Mutations in a nanobody against a Vibrio DUF6966 domain-containing protein

The starting design was a nanobody that sat against a largely helical surface of a DUF6966 domain-containing protein from Vibrio.

Target: MKNISSIVSEMIELLETYGYFDWAKALKSNVSYMSDSPTEAKSRIVSMYGGMGSLNDIVLHQNGVPNLKDNLRFSELRSELYNICIK

Starting nanobody: QVQLQESGGGLVQAGGSLRLSCAASGGTDNIYIMAWFRQAPGKAREFAAGIFVKIGITDYEDSVKGRFTISRDNAKNTMYLQMNSLKPEDTAVYYCAALARDTDPTFPPGMLLPYWGKGTQVTVSS

Folding the sequences together gives this model.
Amino acid sequence: MKNISSIVSEMIELLETYGYFDWAKALKSNVSYMSDSPTEAKSRIVSMYGGMGSLNDIVLHQNGVPNLKDNLRFSELRSELYNICIK
Amino acid sequence: QVQLQESGGGLVQAGGSLRLSCAASGGTDNIYIMAWFRQAPGKAREFAAGIFVKIGITDYEDSVKGRFTISRDNAKNTMYLQMNSLKPEDTAVYYCAALARDTDPTFPPGMLLPYWGKGTQVTVSS
């Protein structure tokens, strides 16, 4: 089973590389609950997924051009994180 | 669900050419990115070439630039990879990948999800 911390760490690295610092900070904050309150951490992470303007909508762009490789990787991590958190 | 089917792989001598095809079906209006990855024996799967479908921006890994060309037939929802001047180092399983809006009800609406084909073998003999 993949570790939530490793998934989130890779997602944070991608978000920070592309300048999505508020999203990276939110993930850091929510995952920090994992050791003391895993249920709350997962619930907070799941709440980041939703409609427009949510984690779902992020496309990683650099200088107005999306990165194809990194967007595919980020999408894999995003879907895996969701699956772990809703279980 | 987006489904991807690769074809066109095979055995070719170094210096030769192959054209790979990736036919997409199921929700193809929601595809944002299509790409080719490859996995050589004992190595991690790596990006080779890709296209942002709606605006036509392409990108290539340095090792294939100038030799590989990505193109798309919009009427057939099919992406192609023309591979010229093939080298033994290009030997790999080539995978088609897509990034598309979520049509899977187990995910939140509108989520961008990755889809993968089963792969096609390319073998370049010296």

Numbering runs sequentially along each chain, not by an antibody scheme. CDR1, CDR2 and the framework covered target Leu68 and Leu72, while CDR3 reached target Asn56 and the stretch from Asn71 to Asn83. All structures and binding effects were predicted by computation, and none was measured.

Round 1 introduced Phe52Leu in CDR2, which was computed to be favorable and was kept. Leucine retained the contacts with target Pro66 and Leu68, and binder Leu99 gained one with target Leu72. The smaller side chain may have fitted this nonpolar patch more easily.

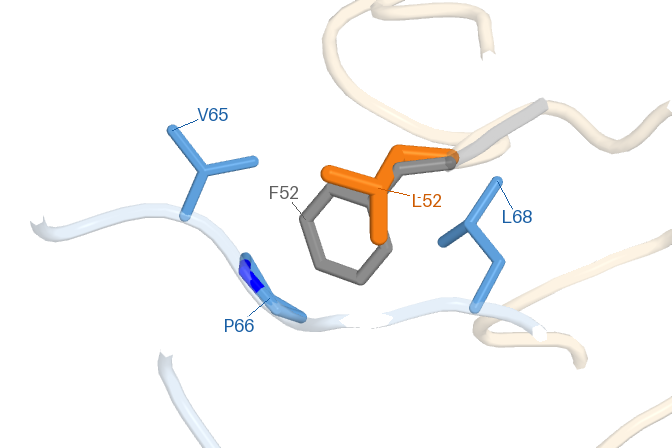
Phe52Leu, with the old side chain gray, the new one orange, and target Val65, Pro66 and Leu68 blue. Only one of the repeated predictions is pictured each time, with dashes for its possible hydrogen bonds; the text follows the consensus of the predictions, so the two can differ.

In round 2, Tyr32Leu/Ile33Val/Gly50Gln/Ile57Leu in CDR1 and CDR2 was computed to be strongly unfavorable against the best design so far. The original residues had touched target Val59, Val65, Pro66 and Leu68. The mutant could not be placed reliably, and no single mutation could be blamed.

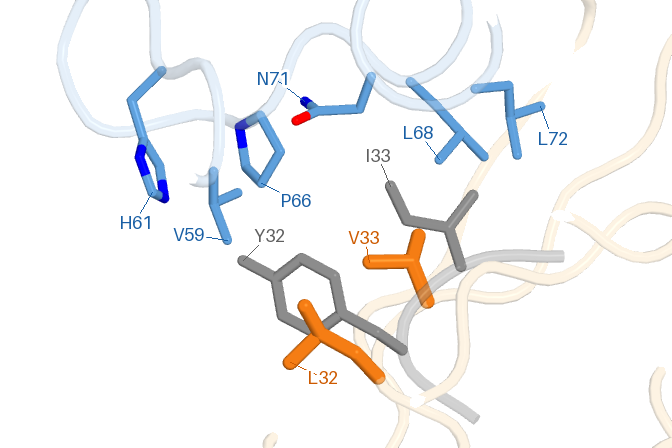
Ile33Val and Tyr32Leu near target Val59, Pro66, Leu68 and Leu72.

Phe107Tyr in CDR3, tried in round 3, was computed to be neutral and was set aside. The ring stayed on target Tyr82 and Asn83, gaining a hydrogen bond to Asn83 but losing contact with Ser79, perhaps an even trade.

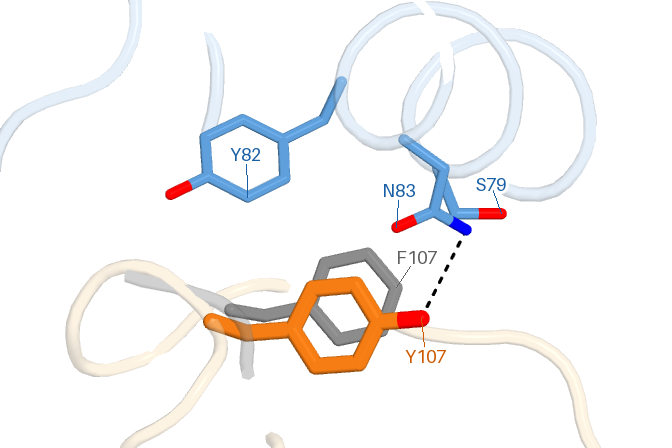
Phe107Tyr with target Ser79, Tyr82 and Asn83.

Round 4 tested Gly50Leu in CDR2, with a highly unfavorable computed result. Glycine had only grazed target Leu68, and leucine left no dependable model of the complex, suggesting little room for a side chain.

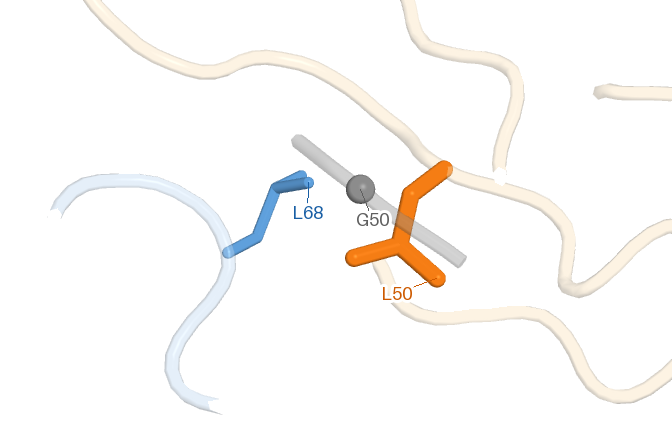
Gly50Leu beside target Leu68.

In round 5, Pro114Val in CDR3 was computed to be strongly favorable and was carried forward. Valine kept the contacts with target Ser75 and Glu76 and also reached Leu72. Binder Glu61 gained a salt bridge to target Lys69, while binder Leu99 lost its packing on target Leu72 and binder Leu112 its backbone hydrogen bond to target Ser75. Branched nonpolar packing, or release from proline's backbone constraint, may explain the gain.

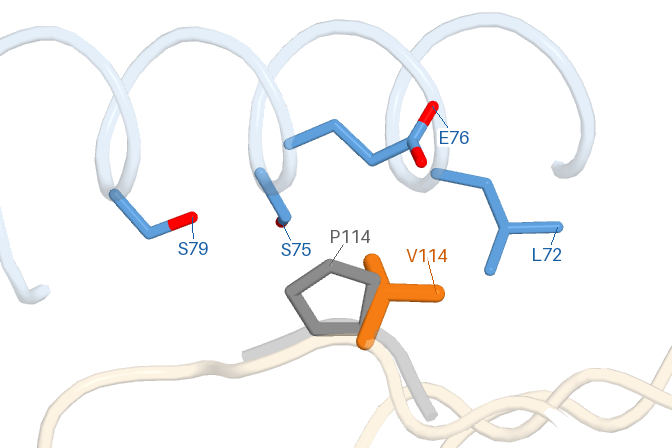
Pro114Val with target Leu72, Ser75 and Glu76.

Round 6, Leu112Pro in CDR3, made no appreciable computed difference and was not adopted. Leucine had brushed several target residues, including Asn56 and Arg78, whereas proline rested against Arg78.

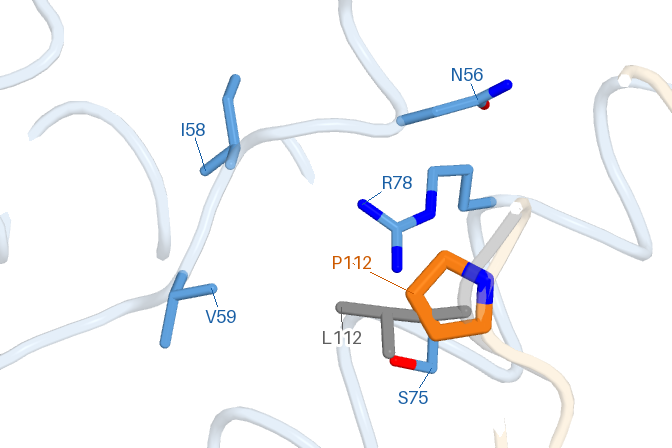
Leu112Pro near target Asn56, Ser75 and Arg78.

Pro108Arg in CDR3 was computed to be unfavorable in round 7. Both residues lay against target Tyr82, but binder Met111 exchanged target Arg78 for Tyr82. Proline's rigid ring may have helped shape the loop.

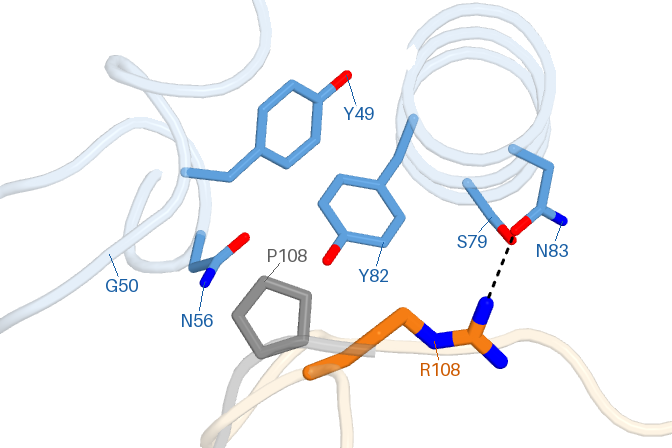
Pro108Arg near target Tyr49, Asn56 and Tyr82.

Round 8 brought Arg101Leu in CDR3, computed to be neutral. The salt bridge to target Asp57 disappeared, as did the contact of binder Leu99 with target Asn71. Binder Leu112 possibly compensated, touching target Asp57 and forming backbone hydrogen bonds to target Asn56 and Arg78.

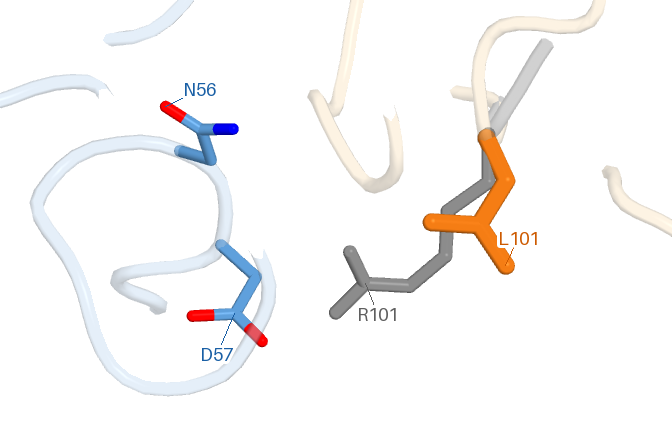
Arg101Leu with target Asn56 and Asp57.

In round 9, Leu113Val in CDR3 left predicted binding about the same. Either side chain only skimmed target Ser79, and a new backbone hydrogen bond from binder Leu112 to target Arg78 brought no evident benefit.

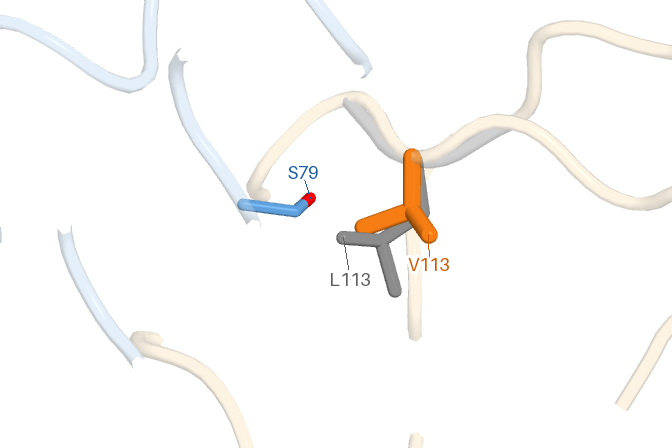
Leu113Val beside target Ser79.

Round 10 combined Tyr32Gly/Ile55Thr/Phe107Tyr/Leu112Pro across all three CDRs; the set was computed to be favorable and became the best design so far. Tyr107 hydrogen-bonded to target Asn83, and Pro112 leaned on target Arg78. Position 32 lost its contact with target Val59, position 55 stayed off the interface, and binder Arg101 lost its salt bridge to target Asp57. Both CDR3 mutations had been neutral alone, so the gain could not be assigned to one change.

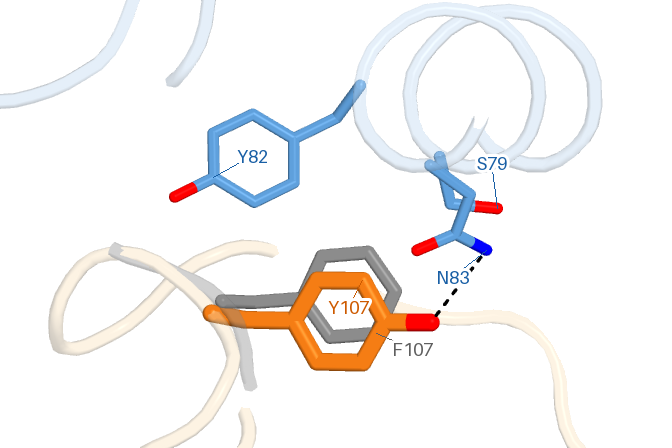
Phe107Tyr alongside target Ser79, Tyr82 and Asn83.

For Gly50Pro/Leu99Val/Thr106Arg/Pro112Asp in CDR2 and CDR3, round 11 gave a markedly unfavorable prediction. Pro50 met target Leu68 and Val99 met target Leu72, but Arg106 remained peripheral and Asp112 scarcely reached target Arg78, despite their opposite charges. Binder Ile33, Leu52 and Ile57 lost their respective contacts with target Leu72, Pro66 and Val65. This loss of nonpolar packing plausibly outweighed the gains.

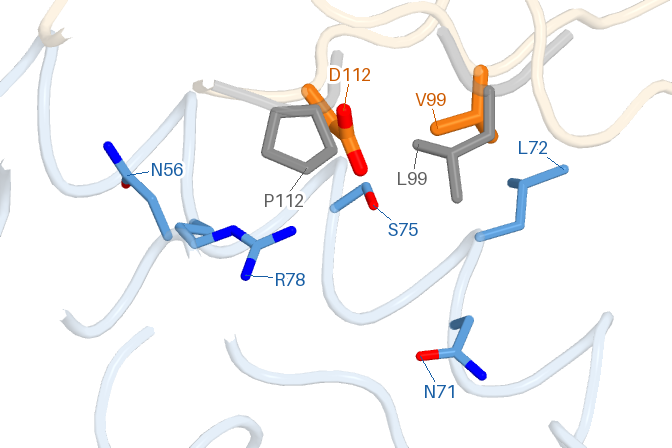
Leu99Val and Pro112Asp with target Leu72, Ser75 and Arg78.

In round 12, Pro108Thr was computed to be strongly unfavorable. Threonine did not keep proline's contact with target Tyr82, and the nanobody shifted. Binder Tyr107 gave up its packing on target Tyr82 and moved its hydrogen bond from target Asn83 to Asn56, while binder Arg45 lost a salt bridge to target Glu76. As with arginine, removing this proline appeared to disturb the loop.

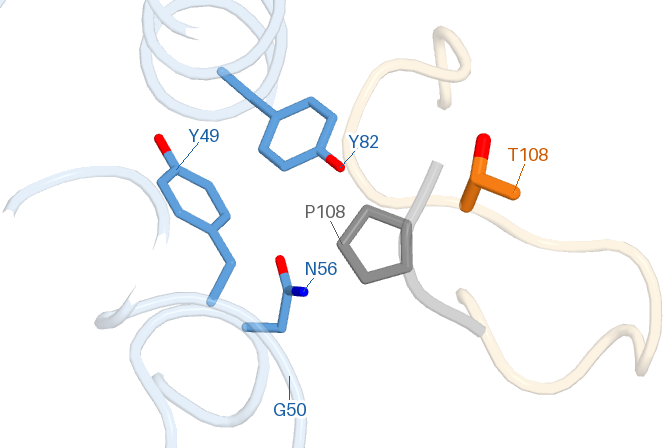
Pro108Thr near target Tyr49, Asn56 and Tyr82.

Round 13 tested Ile51Val/Thr58Glu/Pro108Glu/Val114His in CDR2 and CDR3, computed to be highly unfavorable. No credible binding arrangement emerged. Ile51 and Thr58 had hardly touched target Leu68, whereas Pro108 and Val114 had packed against target Tyr82 and Leu72, respectively, making the CDR3 changes likelier, though unproven, causes.

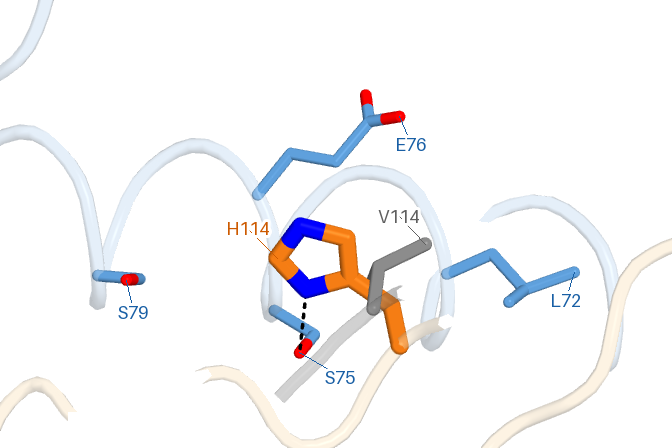
Val114His with target Leu72, Ser75 and Glu76.

The computed effect of Gly32Arg in CDR1, in round 14, was neutral. Glycine had made no lasting contact and arginine merely brushed target Val59, consistent with a tolerant edge position.

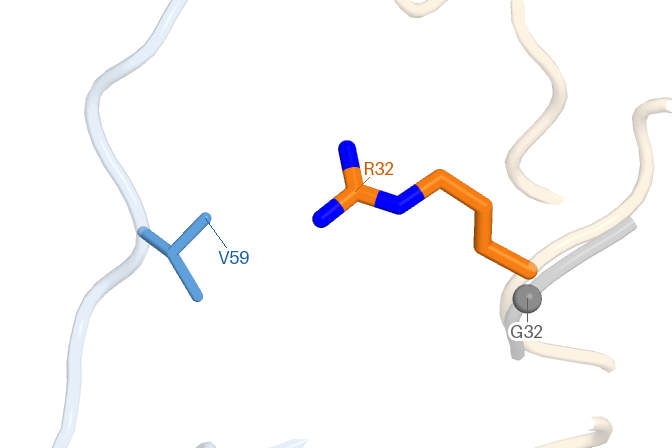
Gly32Arg beside target Val59.

Asp104Ser in CDR3 changed the prediction little in round 15. Neither residue engaged the target, although binder Phe47 gained contact with target Leu72 and binder Pro112 with target Asn56.

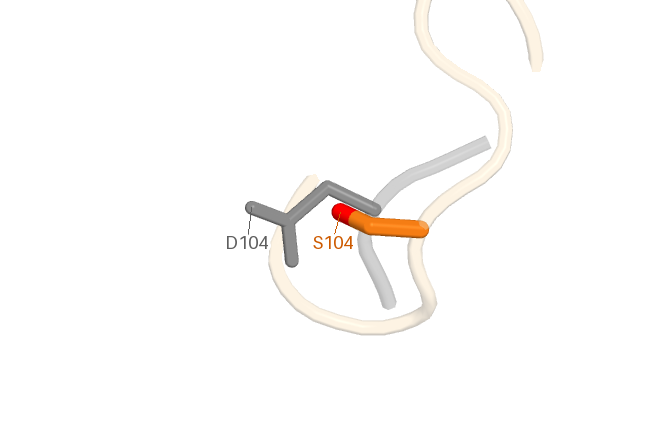
Asp104Ser, with no target residue close enough to draw.

In round 16, Pro109Arg in CDR3 was computed to be neutral. A glancing contact with target Asn56 vanished, as did the salt bridge between binder Arg45 and target Glu76, suggesting that neither was essential.

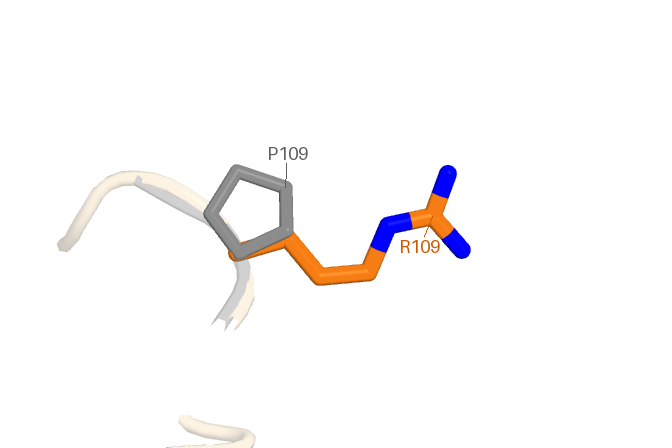
Pro109Arg, with no target residue near enough to show.

Round 17 introduced Ala98Ser at the base of CDR3, and predicted binding was essentially unchanged. Both small residues only grazed target Leu72, while binder Tyr107 added a contact with target Ser79.

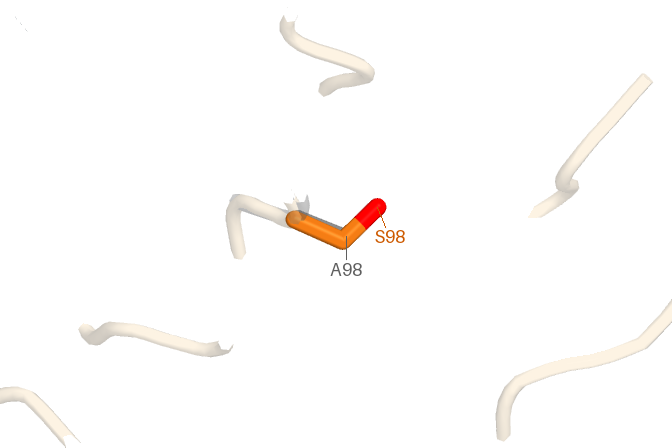
Ala98Ser, with no target residue within drawing range.

Ile33Leu/Arg101Leu/Tyr107Gly/Pro108Gly in CDR1 and CDR3 was computed to be unfavorable in round 18. Leu33 preserved the packing on target Leu68 and Leu72, and Leu101 made no stable contact. The glycines surrendered the contacts with target Tyr82 and Asn83 and may have loosened the loop, although binder Met111 reached Tyr82. Their individual effects were not isolated.

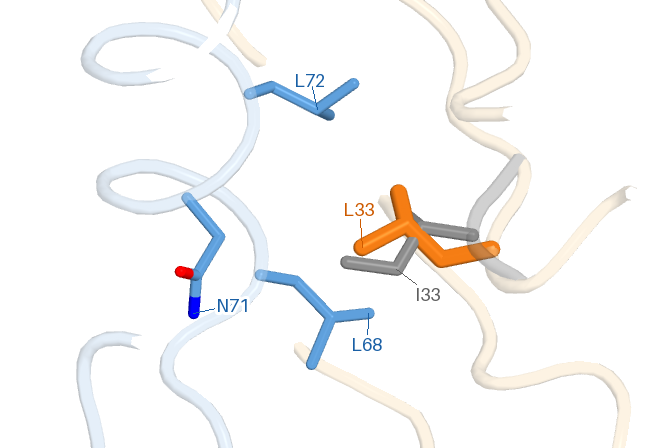
Ile33Leu with target Leu68, Asn71 and Leu72.

The best design overall came from round 10. It carried Tyr32Gly/Phe52Leu/Ile55Thr/Phe107Tyr/Leu112Pro/Pro114Val, had a confidently modelled interface, and was computed to be far more favorable than the start.

Final nanobody: QVQLQESGGGLVQAGGSLRLSCAASGGTDNIGIMAWFRQAPGKAREFAAGILVKTGITDYEDSVKGRFTISRDNAKNTMYLQMNSLKPEDTAVYYCAALARDTDPTYPPGMPLVYWGKGTQVTVSS

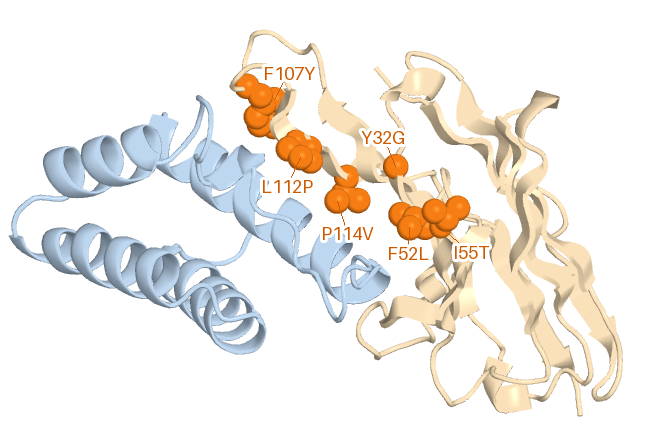
The final complex, with the target pale blue, the binder pale orange and side chains differing from the start as orange spheres.

For this target, the predictions favored nonpolar cover of Val65, Pro66, Leu68 and Leu72, supplied by binder Ile33, Phe37, Leu52, Ile57 and Val114. Aliphatic side chains at binder positions 52 and 114 had the clearest support, each having helped alone. Target Tyr82 and Asn83 were best served by an aromatic residue at binder position 107 and proline at 108, with binder Met111 spanning target Tyr49, Asn56, Arg78 and Ser79. The framework added polar contacts, never mutated directly, from Glu61 to target Lys69 and from Arg45 and Trp116 to target Glu76. Binder positions 32, 98, 101, 104, 109 and 113 tolerated the single mutations tried. The predictions argued against replacing binder Pro108 or enlarging Gly50, since every design that did either was computed to be unfavorable.